# Shaping a minibinder for 6-carboxy-5,6,7,8-tetrahydropterin synthase

The target is 6-carboxy-5,6,7,8-tetrahydropterin synthase from Rhodospirillales. Its site is mostly helical, and the binder is a 71-residue miniprotein.

Target sequence: MSFEITQEFTFDCAHFLTGNGRRDEYSAVHGHSFVCAVTVSGLPVDHADWVVDFAEFKSVLIKIGQQLDHKILNDIPGLETPTMENICVWIASHVSEWLTVGIPADQLVKLISVKLMRKTIGQSCVYRLEK

Starting binder: SSNLTEEERIAKKKKYRKLLKEFRKAYKENGGKLSKEEIKELRQIAMDLLLNFGSDDPLKREMKKLILAVQ

Folding the sequences together gives this model.
């Protein structure tokens, strides 16, 4: 039995449209506002009775979001083609790094999903890492 | 981070490189182990590099490799 813990964060970013798979000087820049929900799972630790500290979780996600916020995503390594799927994978990679370096391995905290939402047009993408 | 100058960023990374050498030395001298306090400090440095030094940083990768070796 395990608990699932979700924290949301937001960021505003832009990207180029690339016709024919090519970037050119006339490509339009498009801005987007995203809400991202990150879900992890685990069991409460004996010392604190939580899976993870929400204050730490929120702080980490805000810092990850700051790397995307007010950026042109195409210029970020790994997001040269910034589809919602690729943004989800990018965020998941950084959260997984946090779980590796920031959380002791014996706590068994796992990344479950990253959900990215463009609420202005009702679109979302969910990346599920574990069943 | 958002509050660091380039000079401060360079100085902080120089400090972290020195600490990595000391952690590696301790690791080798202690049969492939570090103390709980050393592991905690190593994790804090790796977290700072991950969250506040916003590009692929070889130092972060080296810190992560050592964390994985000792946990």
């Amino acid at each position: 039995m395990s608990f699932e813990i979700t924290q949301e964060f937001t960021f505003d970013c832009a990207h180029f449209l690339t016709g024919n798979g090519r970037r050119d000087e006339y490509s339009a820049v498009h801005g987007h506002s995203f809400v991202c929900a990150v879900t992890v799972s685990g069991l409460p630790v004996d010392h604190a009775d939580w899976v993870v500290d929400f204050a730490e979780f929120k702080s980490v996600l805000i810092k990850i979001g700051q790397q995307l916020d007010h950026k042109i995503l195409n210029d970020i390594p790994g997001l040269e083609t910034p589809t919602m799927e690729n943004i989800c994978v990018w965020i998941a990679s950084h959260v997984s790094e946090w779980l590796t370096v920031g959380i002791p391995a014996d706590q068994l905290v796992k990344l479950i999903s990253v959900k990215l939402m463009r609420k202005t047009i009702g679109q979302s993408c969910v990346y599920r890492l574990e069943k | 981070s958002s509050n660091l100058t380039e000079e401060e960023r360079i100085a902080k990374k120089k400090k972290y490189r020195k600490l990595l050498k000391e952690f590696r030395k301790a690791y080798k001298e202690n049969g492939g182990k570090l103390s709980k306090e050393e592991i905690k400090e190593l994790r804090q440095i790796a977290m700072d590099l991950l969250l506040n030094f916003g590009s692929d940083d070889p130092l972060k990768r080296e810190m992560k490799k050592l964390i994985l070796a000792v946990q």

The site includes target residues from Glu56 to Gln67 and from Ser93 to Ala105, which the binder meets with its second and third helices. Every structure and outcome here is computed, and none is measured. Each trial alters the best design so far and is compared with it.

## L51F+S55I

Binder Leu51, in helix 2, touches target Val60 and Lys63, while Ser55, in a binder loop, has no steady partner. Suppose L51F+S55I is introduced: what happens to binding?

It is predicted to improve greatly, and both swaps are kept. Phe51 holds leucine's contacts and adds target Ile64, Ile55 rests against target Ser93, His94 and Glu97, and binder Gln71 now meets target Ala105. More buried nonpolar surface probably helps, though this trial alone cannot divide the credit.

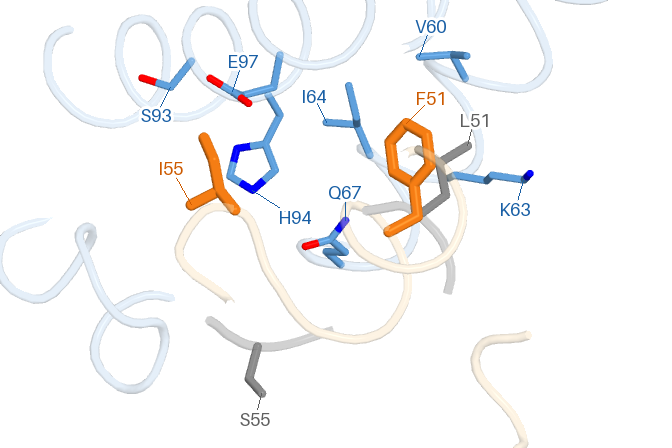
L51F+S55I near target Val60, Lys63, Ile64, Ser93, His94 and Glu97, with old side chains gray, new ones orange and target residues blue. Each close-up shows one of several predicted models, with close polar atoms joined by dashes; the text counts only contacts that most of the models share.

## M47K

Binder Met47, in helix 2, lies against target Trp98, Val101 and Gly102. Does M47K cost anything in binding?

Yes, the predicted loss is large. Lys47 keeps target Gly102 and forms a salt bridge with Glu56, but leaves Trp98 and Val101. Binder Ile55 loses target Ser93 and Glu97, and binder Lys60 loses its salt bridge to that glutamate. The new charge pair seems a poor trade for nonpolar packing.

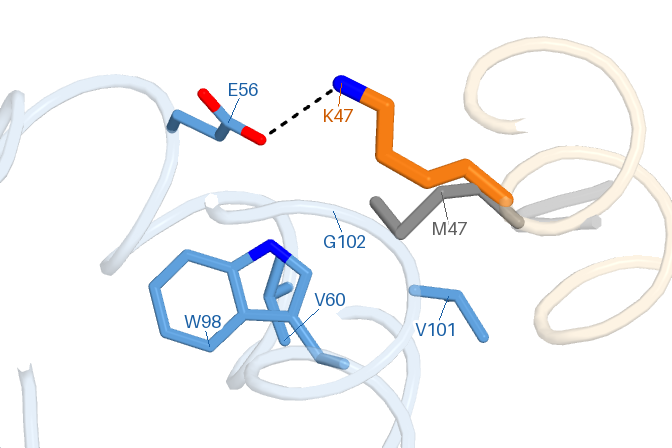
M47K among target Glu56, Trp98, Val101 and Gly102.

## R43E

Binder Arg43, in helix 2, hydrogen-bonds to the backbone of target Thr100 and Val101. Is R43E harmful or helpful?

Very harmful, by prediction, and the binder has no reliable placement. Glutamate cannot donate hydrogen bonds to backbone carbonyls as arginine can, which may explain the loss.

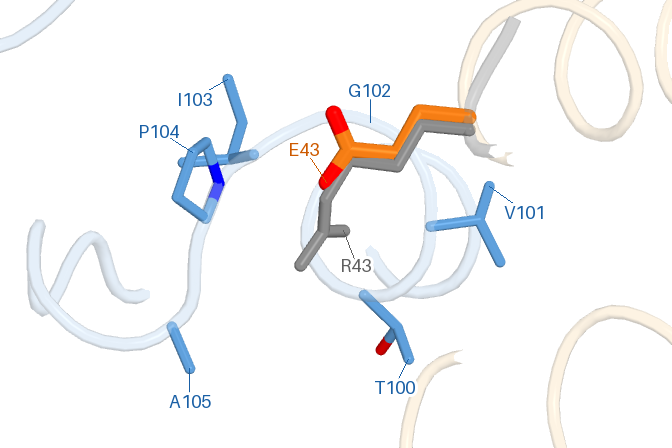
R43E laid onto the earlier design's pose, near target Thr100, Val101 and Gly102.

## R43A

Suppose R43A instead replaces the binder's arginine, with its bonds to target Thr100 and Val101. What happens to binding?

It is expected to weaken sharply, and the pose is again uncertain. Since a neutral residue also fares badly, the likely problem is losing arginine's reach and hydrogen bonds.

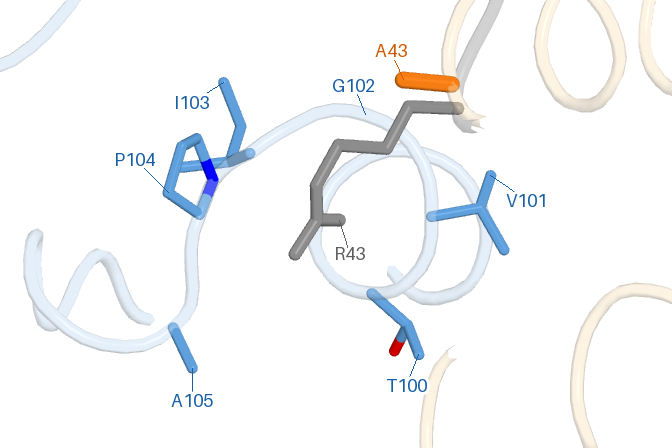
R43A laid onto the earlier design's pose, beside target Thr100 through Ala105.

## M47H+Q71M

Binder Met47 touches target Trp98, Val101 and Gly102, and the binder's last residue, Gln71, touches target Ala105. Does M47H+Q71M carry a cost?

Yes, modelled binding falls steeply, with no dependable pose. The more polar histidine may suit methionine's patch poorly, but either swap could be responsible.

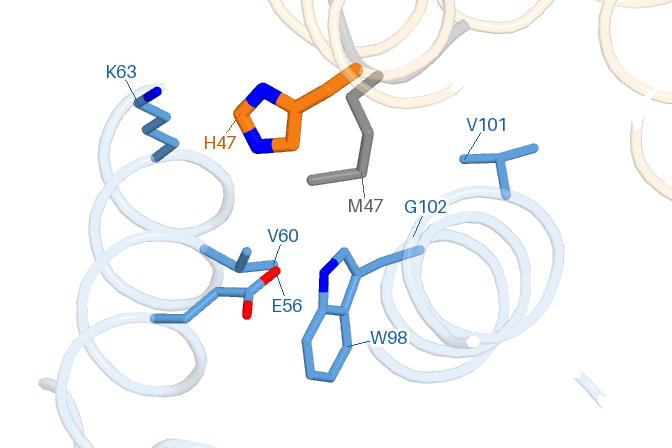
M47H among target Glu56, Trp98, Val101 and Gly102.

## R43M+K60T

Binder Arg43 bonds to the target backbone, while binder Lys60, in helix 3, forms a salt bridge with target Glu97. Does R43M+K60T hurt or help?

It hurts badly in the prediction, leaving the binder's position unsettled. The earlier arginine swaps suggest that R43M could be enough, so the effect of K60T is unknown.

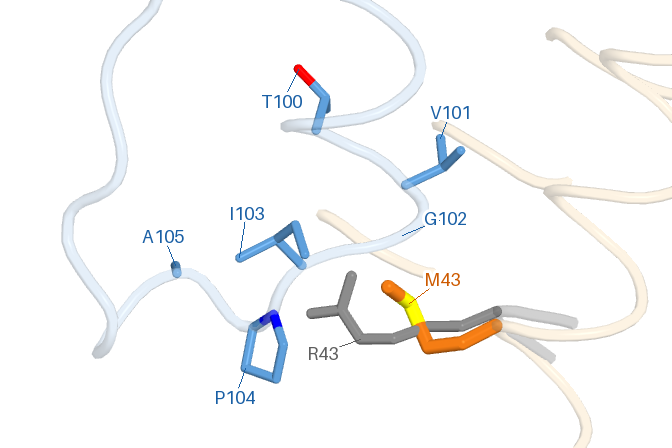
R43M laid onto the earlier design's pose, near target Thr100 and Val101.

## I67E

Binder Ile67, in helix 3, leans on target Val101. If I67E is introduced, how does binding respond?

It is predicted to weaken greatly, and no trustworthy pose emerges. Glutamate against valine would probably have to shed water without gaining a polar partner.

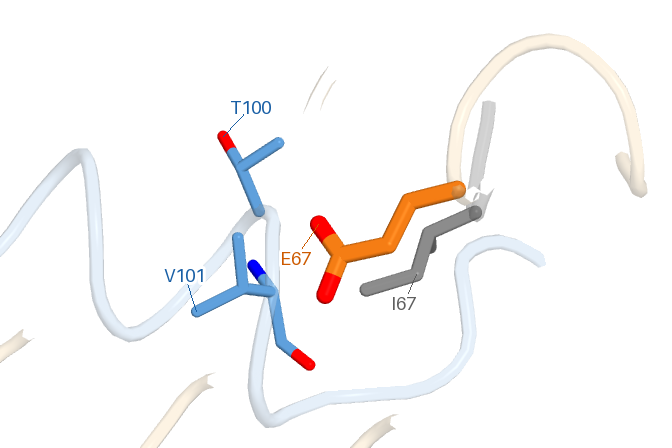
I67E laid onto the earlier design's pose, beside target Thr100 and Val101.

## F51L

Binder Phe51 touches target Val60, Lys63 and Ile64. Does F51L, which restores the starting residue, cost anything?

No, predicted binding roughly holds, and the best design so far keeps Phe51. Leucine gives up target Ile64, while binder Asn52 gains a hydrogen bond to target Lys63 and binder Lys60 settles against target Glu97. This variant differs from the start only by S55I, so Ile55 probably supplies most of the first trial's gain.

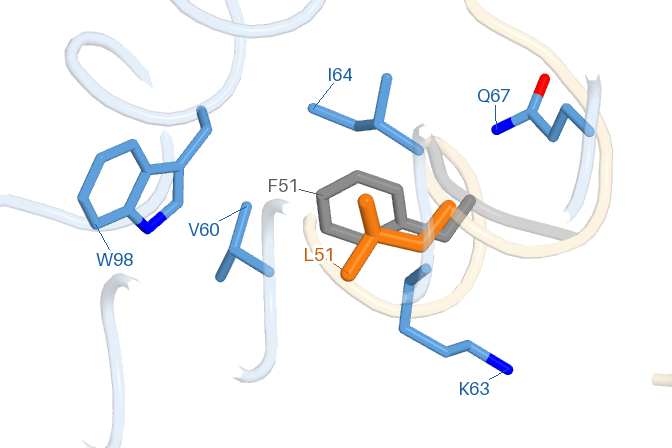
F51L beside target Val60, Lys63 and Ile64.

## M47L+K64E

Binder Met47 meets target Trp98, Val101 and Gly102. Binder Lys64, in helix 3, lies along target Glu97, Thr100 and Val101 and pairs with the glutamate's charge. Is M47L+K64E harmful or helpful?

Strongly harmful, as computed, with no reliable pose. Repulsion between binder Glu64 and target Glu97 is plausible, although leucine's branched shape may also matter.

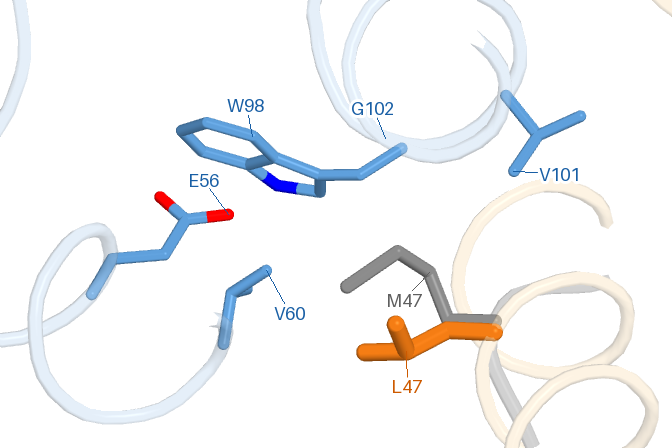
M47L laid onto the earlier design's pose, near target Trp98, Val101 and Gly102.

## K60D

Binder Lys60 makes a salt bridge with target Glu97. Suppose K60D is introduced: what becomes of binding?

It is expected to drop sharply, and the binder's placement is doubtful. Aspartate likely turns attraction to the target's glutamate into repulsion.

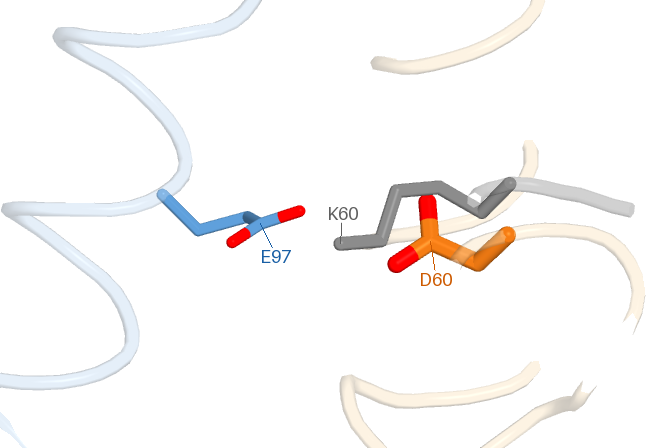
K60D beside target Glu97.

## I45V

Binder Ile45, in helix 2, makes no lasting contact with the target. Does I45V cost anything?

No, predicted binding improves, and the swap is carried forward. Val45 has no steady target partner either, though binder Lys60 now rests against target Glu97. The contacts do not clearly explain the gain.

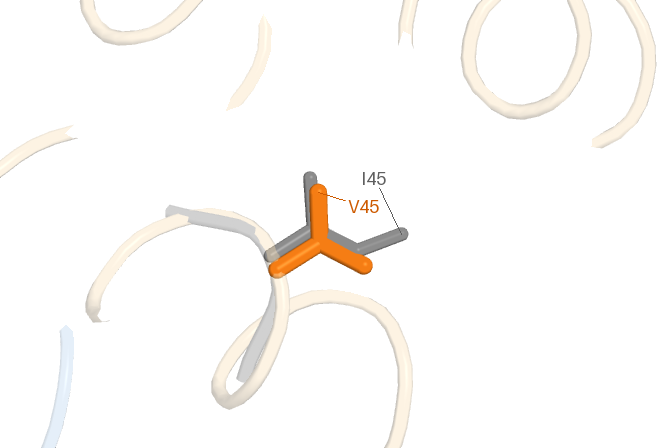
I45V, with no target residue close enough to draw.

## K60A+L68F

Binder Lys60 lies against target Glu97 and pairs with its charge, while binder Leu68, in helix 3, only grazes target Thr100. Is K60A+L68F harmful or helpful?

Very harmful, the prediction suggests. Phe68 makes fuller contact with target Thr100, but Ala60 has no steady partner, and binder Arg43 loses its bond to that threonine's backbone. These losses probably outweigh the new packing, though neither swap is tested alone.

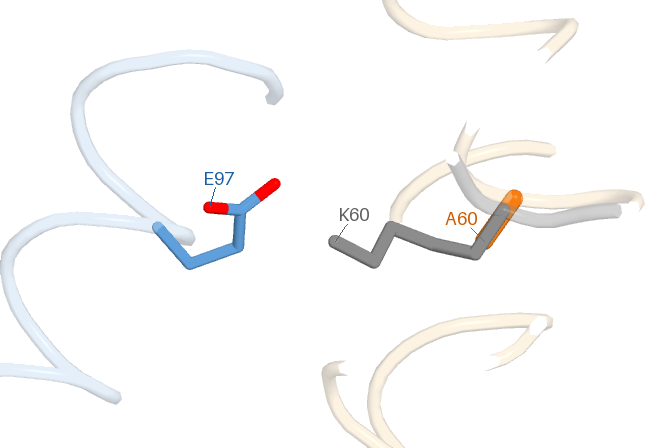
K60A beside target Glu97.

## L50K

Binder Leu50, in helix 2, sits against target Glu97. Suppose L50K is introduced: what happens to binding?

It is predicted to weaken greatly, with no convincing pose. Although lysine could in principle pair with glutamate, this position may be too enclosed to accept a charge.

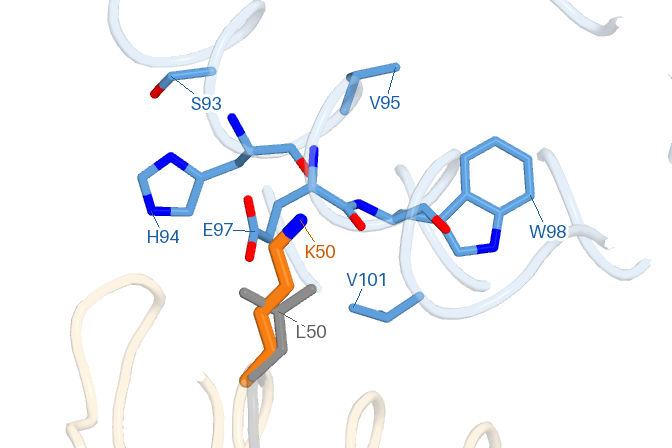
L50K laid onto the earlier design's pose, near target His94, Glu97 and Trp98.

## K60Y

Binder Lys60 offers target Glu97 both packing and a salt bridge. Does K60Y cost any binding?

No, modelled binding improves, and Tyr60 joins the best design so far. It hydrogen-bonds to target Glu97 and lies against both Glu97 and Val101. A positive charge is apparently optional here: the hydroxyl can partner the glutamate while the ring covers nonpolar surface.

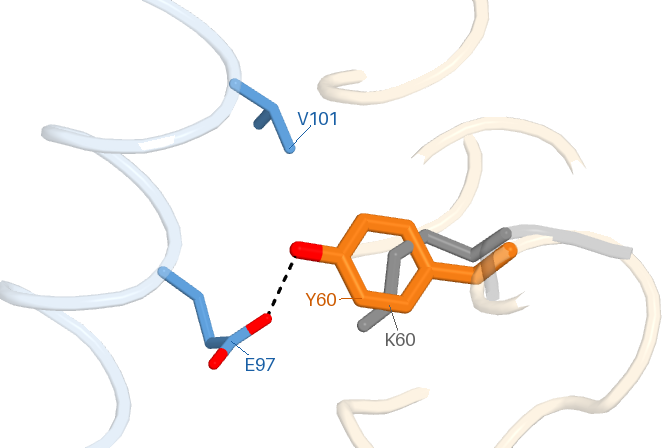
K60Y beside target Glu97 and Val101.

## A46I

Binder Ala46, in helix 2, touches target Val101. Does A46I hurt or help?

It hurts predicted binding severely. Ile46 still touches the valine, and binder Arg43 and Met47 gain target Gly102 and Trp98, respectively. However, Arg43 loses its bond to target Thr100, binder Phe51 leaves target Val60, and binder Tyr60 leaves target Val101. The extra bulk probably shifts a close-fitting interface.

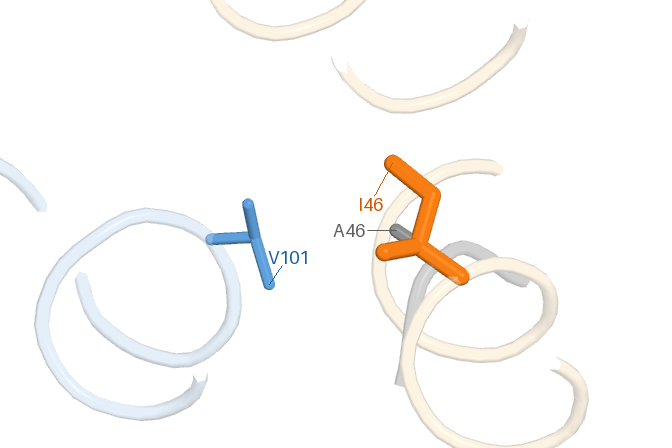
A46I beside target Val101.

## Y60S+I67S

Binder Tyr60 engages target Glu97 and Val101, and binder Ile67 touches the same valine. If Y60S+I67S is introduced, how does binding respond?

It is expected to fall steeply, and the pose becomes uncertain. Small, polar serines likely leave the valine poorly covered, but their separate effects are unknown.

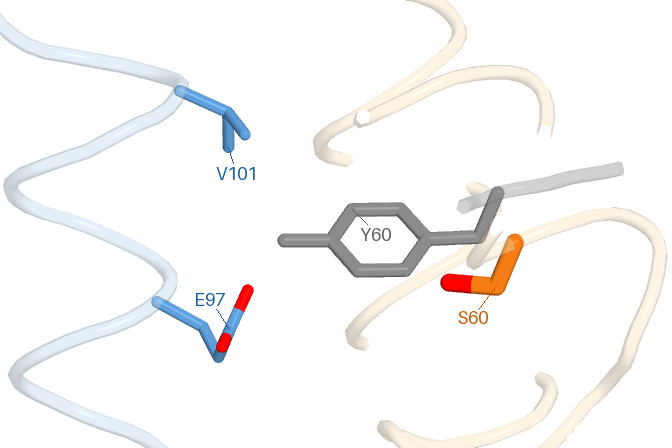
Y60S beside target Glu97 and Val101.

## R43M+A46E

Binder Arg43 bonds to the backbone of target Thr100 and Val101 and, like binder Ala46, touches that valine. Is there a price for R43M+A46E?

Yes, a large predicted loss, with no dependable placement. Methionine cannot supply arginine's hydrogen bonds, and glutamate brings bulk and charge to a seemingly tight spot. Either could be responsible.

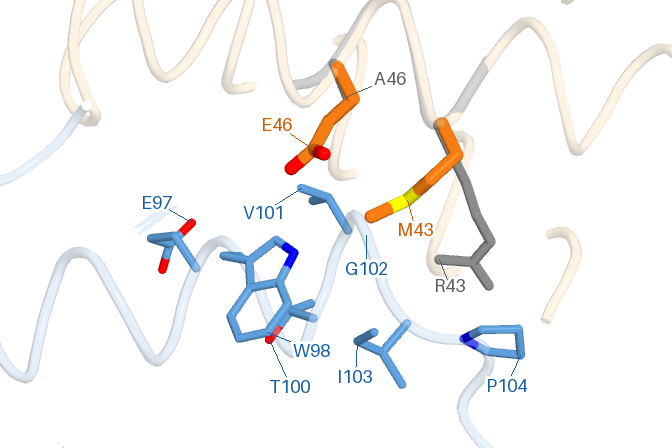
R43M+A46E laid onto the earlier design's pose, near target Glu97, Thr100 and Val101.

## R43T+F51Q

Binder Arg43 holds target Thr100 and Val101, while binder Phe51 meets target Val60, Lys63 and Ile64. Is R43T+F51Q harmful or helpful?

Very harmful, as modelled, and the pose is unresolved. This fits the other arginine replacements, so it says little about glutamine at binder position 51.

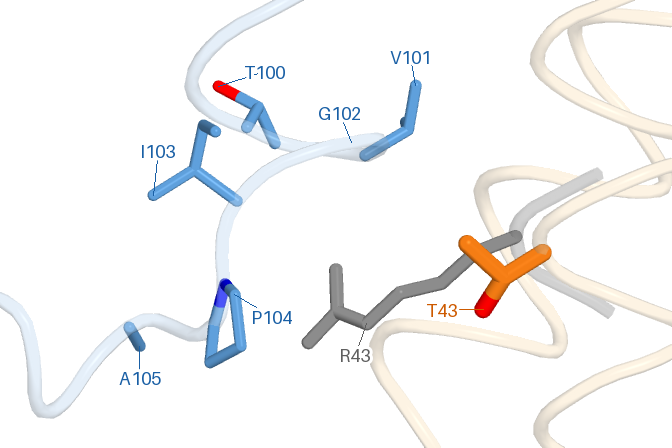
R43T beside target Thr100 through Ala105.

## The resulting design

The best design overall carries I45V+L51F+S55I+K60Y. It is predicted to bind far better than the start, and its interface is modelled with confidence.

Final binder: SSNLTEEERIAKKKKYRKLLKEFRKAYKENGGKLSKEEIKELRQVAMDLLFNFGIDDPLYREMKKLILAVQ

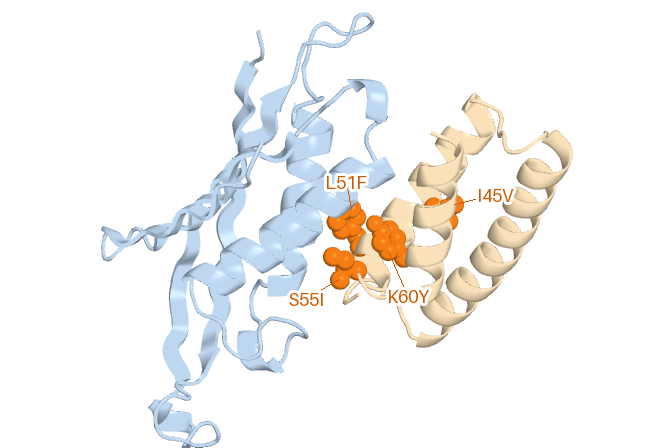
The whole final complex, with the target pale blue, the binder pale orange and side chains that differ from the start as orange spheres.

## What this target wants

The predictions favor a binder that surrounds target Val101 and partners target Glu97. Around the valine, they favor binder Arg43 for backbone hydrogen bonds, small Ala46 for a close fit and nonpolar Ile67, with Met47 on neighboring target Gly102. At the glutamate, they favor binder Leu50 for packing, Lys64 for a salt bridge and Tyr60 for a hydrogen bond and a ring that also reaches the valine. Lys64 is never swapped alone, so its role is less certain.

Farther out, the predictions favor nonpolar binder Ile55 against target Ser93, His94 and Glu97. Binder position 51 accepts leucine or phenylalanine, and position 45 prefers valine to isoleucine for unclear reasons. They argue against replacing binder Arg43, adding bulk at 46, putting lysine at 47 or 50, or placing an acidic side chain at 60, 67 and probably 64.